# Mutating a minibinder against RecX

The target is the regulatory protein RecX from Bacteroidota, possibly a single domain of it.

Target sequence: MSAPLYDFDIALNKAQKYCVYQERCQWDIEKKFRDWKVDEEIRDDILVELITQGFINEERFATQFVSGKFRIKQWGKHKIRLELKKRQISTYSINKALESITDEEYRLTLQNLIIKKSRDIKAKNEFEKTQKIAQYLYSKGYETELIWDILHITENE

Starting binder: QKKGRKDLSPKEIRYLEMEMMFPLNLAMAMAVELPKKIEEDIANGKPLGDDDDDDDDDALGADTILELIQQLLREAAEVYEILQ

Predicted starting complex, target first:
């Protein structure tokens, strides 16, 4: 950083444009550095500049990731958390981002998934049907306690 | 552990056994799917644990499946300890 580097300015500009297109985290940028073959010697300096300028922000990324995966893909919180951990997002940022999902809307989304999946699942009996629904919901990232609670309540009503 | 079981009614014991069996059944179902996922990834030329954005809707990577199975087993073990 003590002297301007030709490759630094070009790589920084590419990274800035990449961030403007879509919210990115540090893990995303490091992947692109490898794709673009950016010199390893300047990668950390570019990351610091992107953070300093506000092009990447861990909490902002996590908040947008949570919203998109929950509202569009109907992922449960467990799957969202695992994917954010894979991207090396801190536990603090993950927990804070997940707070944006209210318990009411979370349960409503899960109930709607159960109704939709119940119409499509073929099973010989009610026990098999319930097990297939539970497996589907768990694979979408919903917690076992919540799945059990909702399926049990639905059976009693 | 022993003391907890003695303090439980028969209804409470059966309920806890169902609470243990629920995550165990899920873990077994996912364990059946894991070899199939690994074979698919090898056939498609994917490295193990690759989590590219190709199939991110309902698809799970093999490493994610393993983590989910581990979580289910931990949940079942917690109930098992109460039943001892």
């Amino acid at each position: 950083m003590s002297a301007p580097l030709y490759d630094f300015d070009i790589a920084l500009n590419k990274a800035q444009k990449y961030c403007v297109y879509q919210e990115r985290c540090q893990w995303d940028i490091e992947k692109k550095f490898r794709d673009w073959k950016v010199d390893e010697e300047i990668r950390d300096d570019i990351l610091v500049e992107l953070i300093t300028q506000g092009f990447i922000n861990e909490e902002r990324f996590a908040t947008q990731f949570v919203s998109g995966k929950f509202r569009i893909k109907q992922w449960g919180k467990h799957k969202i958390r695992l994917e954010l951990k894979k991207r090396q997002i801190s536990t603090y940022s993950i927990n804070k981002a997940l707070e944006s999902i209210t318990d009411e809307e979370y349960r409503l989304t899960l109930q709607n998934l159960i109704i939709k999946k119940s119409r499509d699942i073929k099973a010989k009996n009610e026990f098999e049907k319930t097990q297939k629904i539970a497996q589907y919901l768990y694979s979408k990232g919903y917690e076992t306690e919540l799945i059990w609670d909702i399926l049990h309540i639905t059976e009693n009503e | 552990q022993k003391k907890g079981r003695k303090d439980l009614s028969p209804k409470e014991i059966r309920y806890l056994e169902m609470e243990m069996m629920f995550p165990l059944n899920l873990a077994m179902a996912m364990a059946v799917e894991l070899p199939k996922k690994i074979e698919e990834d090898i056939a498609n030329g994917k490295p193990l644990g690759d989590d590219d954005d190709d199939d991110d809707d309902d698809a799970l990577g093999a490493d994610t499946i393993l983590e989910l199975i581990q979580q289910l087993l931990r949940e079942a073990a917690e109930v098992y300890e109460i039943l001892q």

The structures here are computed rather than measured, so read every effect on binding as a prediction.

## E67→W

With E67→W in the binder's second helix, predicted affinity falls. The original glutamate only grazes L82 of the target, and a larger hydrophobic group might seem a natural partner for that leucine. However, the tryptophan variant cannot be placed reliably on the target, so there are no new contacts to explain the drop. The starting design remains the baseline, meaning the best design so far.

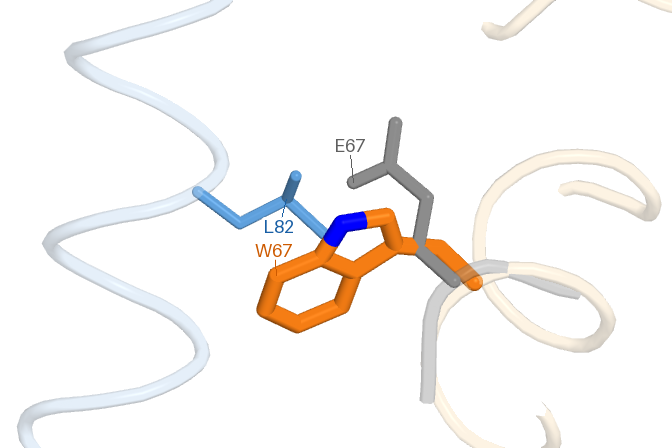
Binder mutation E67→W beside target L82, with the old side chain in gray, the new one in orange and the target in blue. The close-ups each come from a single predicted structure, whose polar contacts are dashed; some don't hold up in repeat predictions, and the text doesn't count them.

## D53→E

The loop mutation D53→E leaves predicted affinity about where it was. The binder's aspartate forms a salt bridge with target R87, whereas glutamate, with the same charge and one more methylene, finds no lasting partner. That bridge probably contributes little, as is common for exposed charge pairs on flexible loops. D53 stays.

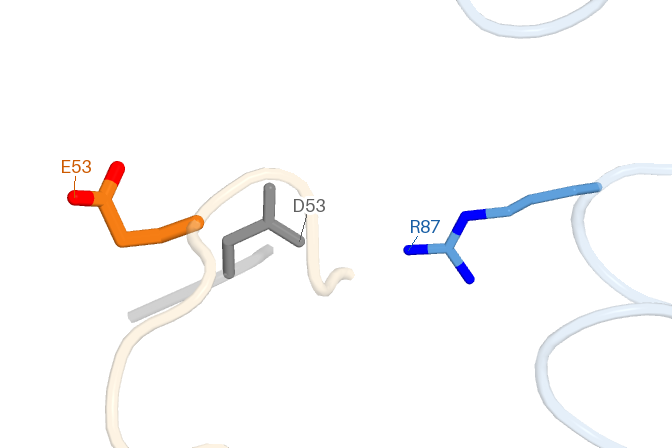
Binder mutation D53→E, shown with target R87.

## L60→N

Making L60→N in the same loop strengthens the modelled interaction. Leucine rests against target K79 and S139. Asparagine instead hydrogen bonds to K79 and to the backbone of S139, while binder D57 loses its backbone hydrogen bond to K79.

The likely lesson is that this spot rewards polar contacts. An amide is similar to leucine in size, but it can both donate and accept hydrogen bonds, satisfying groups that leucine merely covers. N60 joins the baseline.

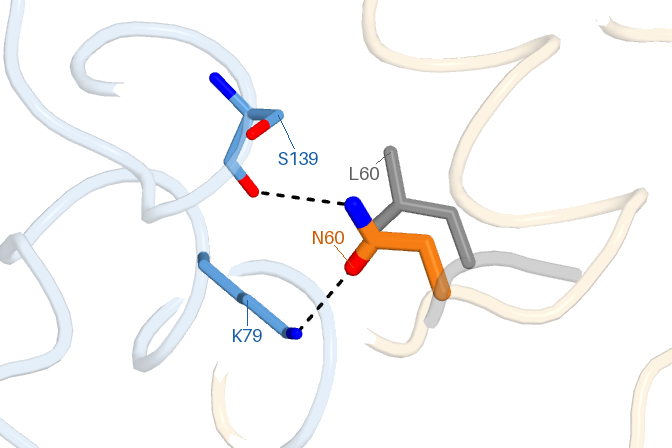
Binder mutation L60→N with target K79 and S139.

## L72→I

The L72→I variant, in helix 2 of the binder, is predicted to bind worse. Both isomers touch target Y138, so the visible differences lie elsewhere: binder L68 loses contact with target H78, and binder E19 ends up near the like-charged target E145. Isoleucine branches closer to the backbone than leucine does, which may nudge the helices out of their preferred fit. The baseline keeps L72.

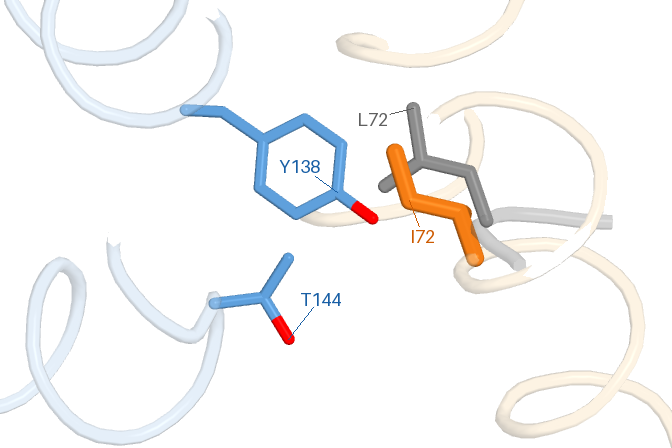
Binder mutation L72→I near target Y138 and T144.

## L68→W

Predicted affinity drops with L68→W, also in helix 2. The binder's leucine sits among target H78, L82 and Y138, and there is a backbone hydrogen bond between it and Y138. Tryptophan reaches all three plus K79 and S139, but that hydrogen bond disappears. Binder T64 also trades its hydrogen bond to target E83 for contact with L82.

Touching more residues does not guarantee a better fit. The indole is probably too bulky for this site and displaces the polar contacts around it. L68 is retained.

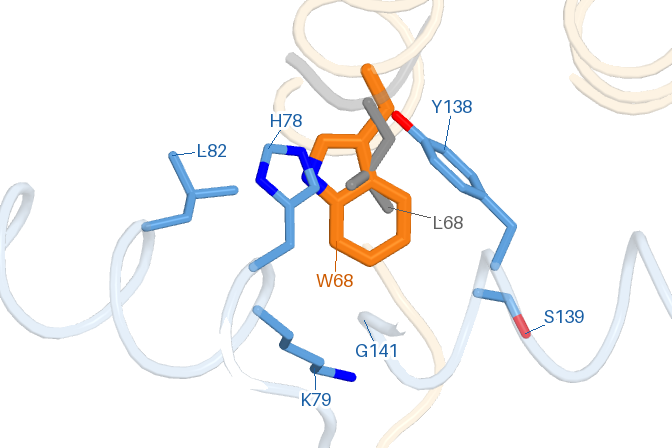
Binder mutation L68→W among target H78, K79, L82, Y138, S139 and G141.

## E19→K

Reversing a charge in the binder's first helix with E19→K raises predicted affinity. The glutamate only brushes target W148, while lysine makes a salt bridge with target E145. Farther along the helix, binder E33 gains a hydrogen bond to target Q135.

Charge complementarity is the simplest reading: an acid near an acidic target residue gives way to a base that can pair with it. K19 is carried forward.

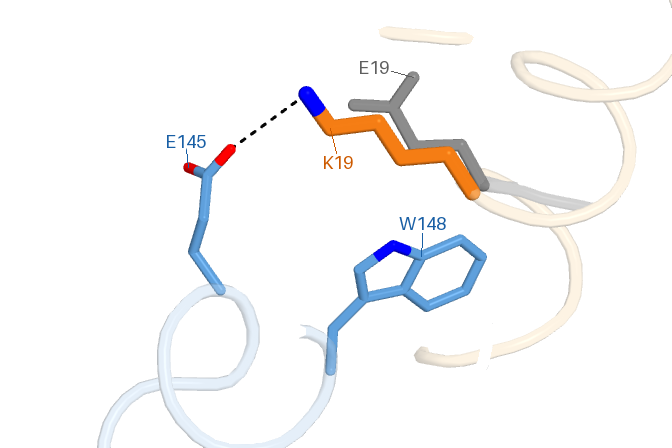
Binder mutation E19→K with target E145 and W148.

## E33→T

E33→T, in helix 1, makes no appreciable difference to the modelled interaction. The shorter threonine hardly reaches target Q135 and loses the hydrogen bond that the binder's glutamate made. That bond therefore looks dispensable, which also suggests that the gain from K19 comes mostly from its own contacts. The baseline is unchanged.

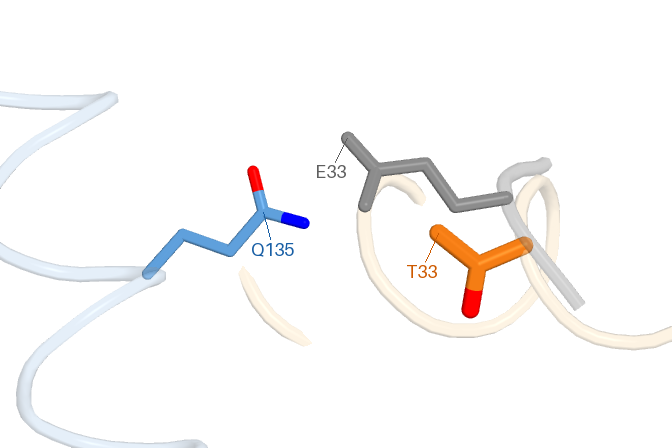
Binder mutation E33→T beside target Q135.

## D51→N and E67→F

Together, D51→N in the loop and E67→F in helix 2 weaken the modelled interaction. Binder position 51 has no stable target contact with either side chain. E67 lies against target L82 in the current baseline, and phenylalanine does the same without finding another partner.

The contacts do not explain the loss, and the two mutations cannot be separated. Still, both variants with an aromatic at 67 fare worse in the predictions, hinting that a ring is unwelcome there. Neither mutation is kept.

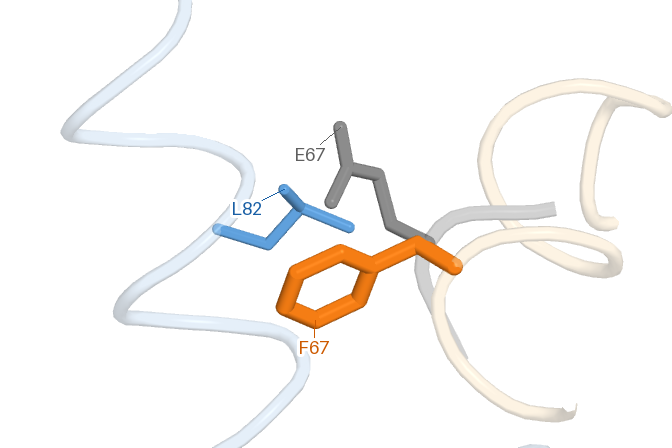
Binder mutation E67→F next to target L82.

## F22→N

With F22→N in helix 1, predicted affinity falls sharply. The binder's phenylalanine nestles among target A134, T144, I147, W148 and I153, a largely hydrophobic patch. With asparagine, no dependable bound arrangement emerges.

F22 appears to be an anchor. A small amide cannot fill the space of a phenyl ring, and burying it among greasy side chains would cost it its hydrogen bonds to water. Compare position 60, where the same amide has polar partners waiting. F22 stays.

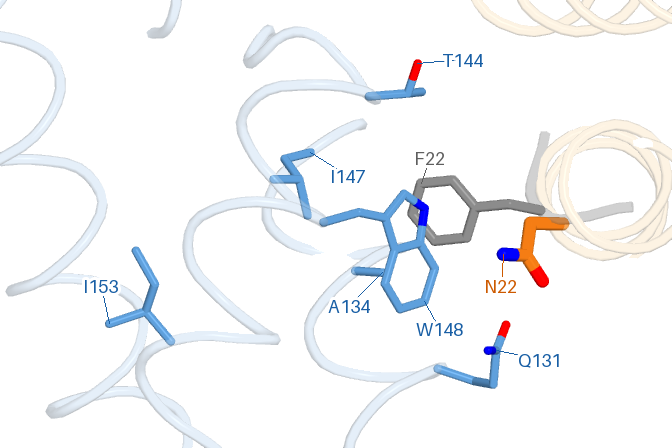
Binder mutation F22→N amid target Q131, A134, T144, I147, W148 and I153.

## L26→R and E75→S

The variant carrying L26→R in helix 1 and E75→S in helix 2 is predicted to bind far worse. In the baseline, binder L26 lies against target A134, Q135 and Y138, and binder E75 both touches and hydrogen bonds to target T144. The variant's placement is too uncertain to read contacts from.

Arginine would push a long, charged group into a snug leucine site, and serine may be too short to reach T144. Either could be responsible, and both are dropped.

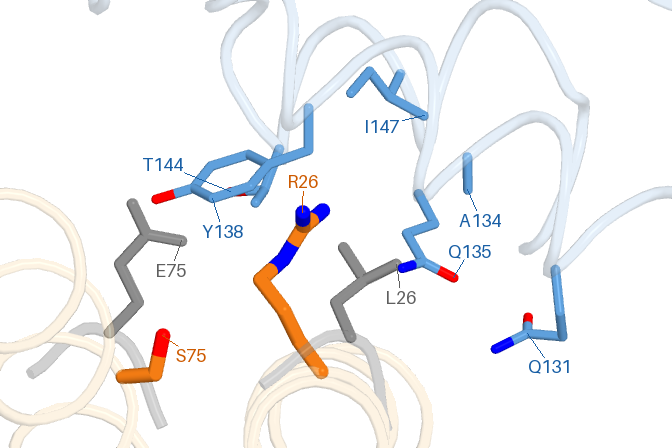
Binder mutations L26→R and E75→S laid onto the earlier design's pose, with target Q131, A134, Q135, Y138, T144 and I147.

## Y15→T and P23→I

Combining Y15→T and P23→I, both in helix 1, makes the modelled interaction stronger. Binder Y15 leans on target W148 and T154, whereas threonine only skims W148. Neither residue at 23 makes a persistent target contact. Elsewhere, binder A29 gains contact with target Q135, F22 loses contact with target T144, and E33 gives up its hydrogen bond to Q135.

These contacts offer no clear reason for the gain. Proline lacks a backbone NH and tends to kink helices, so replacing it may steady the helix that presents F22 and L26. That is only an inference, since neither mutation is tested alone. Both enter the baseline.

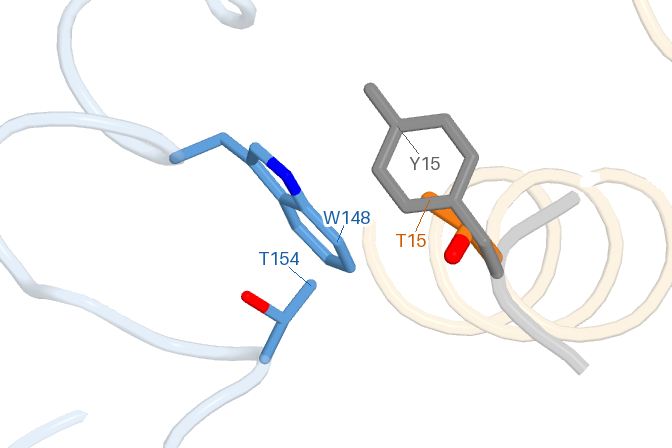
Binder mutation Y15→T with target W148 and T154.

## E75→D

Predicted affinity holds steady after E75→D in helix 2. Aspartate preserves the binder's hydrogen bond to target T144 but loses the additional side-chain packing. This suggests that the extra length of glutamate matters little, though it does not show whether the hydrogen bond is essential. E75 remains.

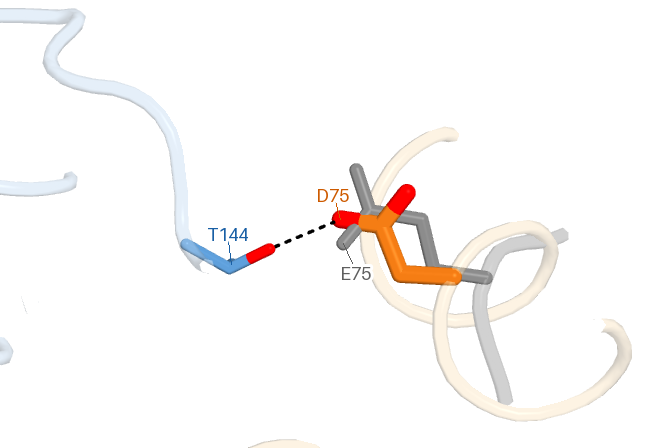
Binder mutation E75→D beside target T144.

## D51→E and D54→E

Lengthening two loop acids with D51→E and D54→E has essentially no effect on predicted affinity. Neither binder aspartate holds a target contact. E51 now touches target W27, while E54 still has no regular partner. As at position 53, this acidic stretch seems indifferent to the choice between the two acids. The aspartates stay.

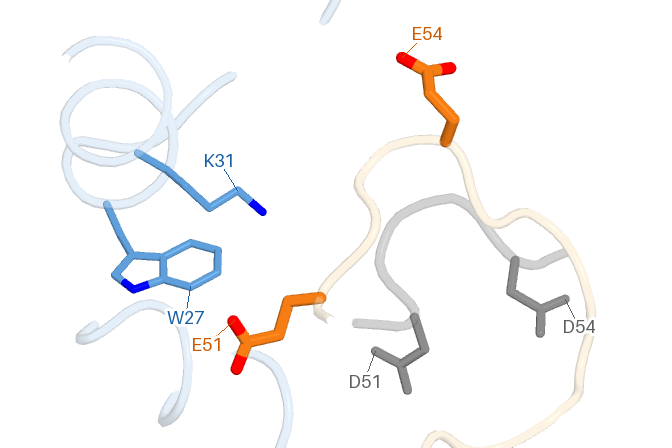
Binder mutations D51→E and D54→E near target W27 and K31, with the old binder laid onto the new pose.

## M18→Y

M18→Y in helix 1 is predicted to bind about as well as the baseline. The binder's methionine makes only glancing contact with target W148, and so does tyrosine. Aromatic rings can stack favorably, but this position seems too peripheral to bring them together. The mutation is not adopted.

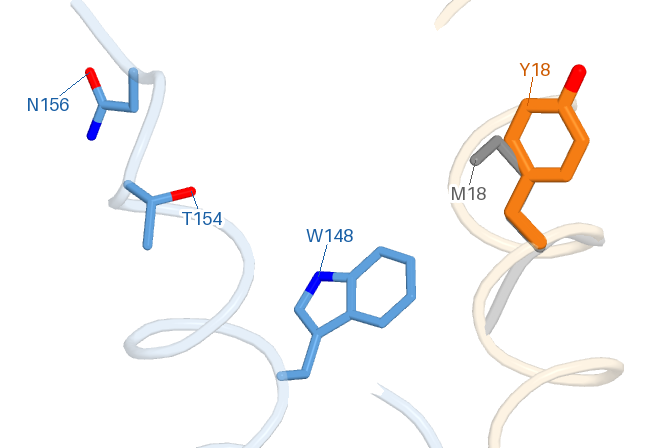
Binder mutation M18→Y near target W148, T154 and N156.

## M18→K and K37→R

The modelled interaction is much the same with M18→K and K37→R, both in helix 1. Binder K18 swaps methionine's faint contact with target W148 for contact with target E157, though without a salt bridge. Position 37 stays clear of the target with either base. Hydrophobic, aromatic and charged residues all seem tolerated at 18, as expected for an interface edge. The baseline stands.

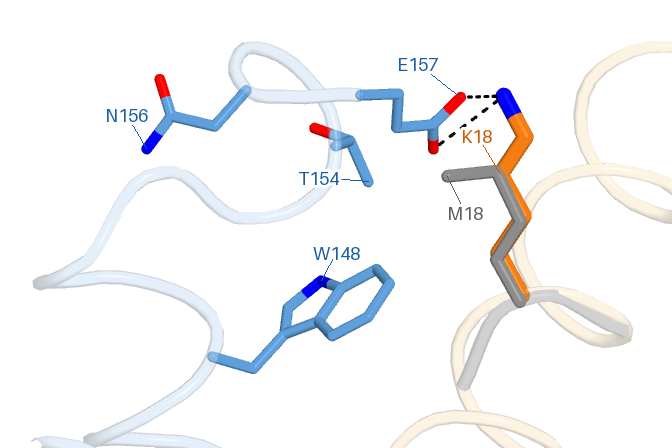
Binder mutation M18→K with target W148, T154, N156 and E157.

## K19→R and N60→L

Pairing K19→R in helix 1 with N60→L in the loop lowers predicted affinity. Binder K19 forms a salt bridge with target E145 and lies along W148. Arginine still touches E145, but it loses both the bridge and the W148 contact. Leucine at 60 again rests against target K79 and S139, without asparagine's hydrogen bonds.

The earlier L60→N result suggests that the reversion accounts for at least part of the loss. Arginine's own share is unknown, although keeping the charge evidently does not guarantee keeping the salt bridge. Both mutations are discarded.

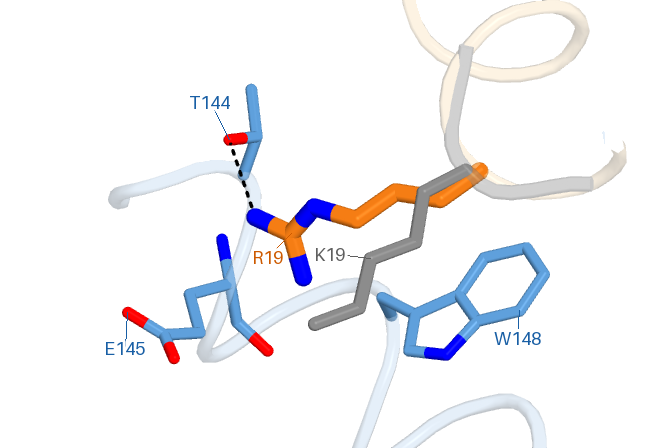
Binder mutation K19→R with target T144, E145 and W148.

## What the predictions favor against RecX

The best design carries Y15→T, E19→K, P23→I and L60→N. It is predicted to bind far better than the starting binder, and its interface is modelled with confidence.

Final binder: QKKGRKDLSPKEIRTLEMKMMFILNLAMAMAVELPKKIEEDIANGKPLGDDDDDDDDDANGADTILELIQQLLREAAEVYEILQ

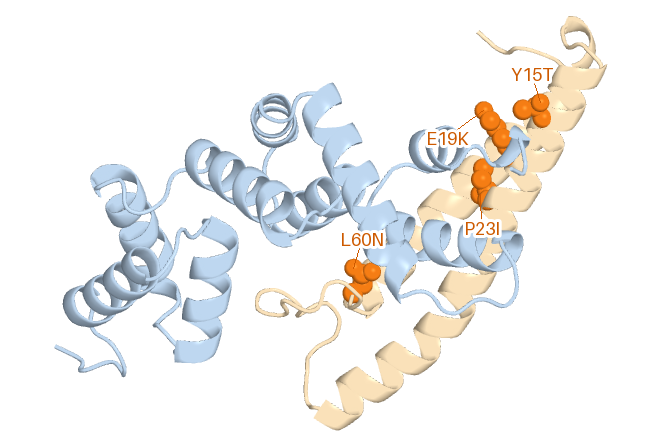
The final complex, with the target in pale blue, the binder in pale orange and the side chains that differ from the start as orange spheres.

The predictions favor a well-fitted hydrophobic center. Binder F22 supplies a large nonpolar group against target A134, I147 and W148, while L26, M30, L68 and L72 gather around target Y138. Leucine is preferred over tryptophan at 68 and over isoleucine at 72.

Around that center, the models favor matched polar groups: lysine at binder position 19 for target E145, and asparagine at 60 for target K79 and the S139 backbone. Either acid at 75 can hydrogen bond to target T144. Binder D63 and T64 also pair with target K86 and E83, respectively, though neither is tested by mutation. Positions 18 and 33 look permissive, as do acid-for-acid swaps in the loop, and replacing the helix 1 proline may help.

The things to avoid, on this computed evidence, are a small polar residue at 22, an acid at 19, bulky aromatics at 67 or 68, and arginine at 26 combined with serine at 75.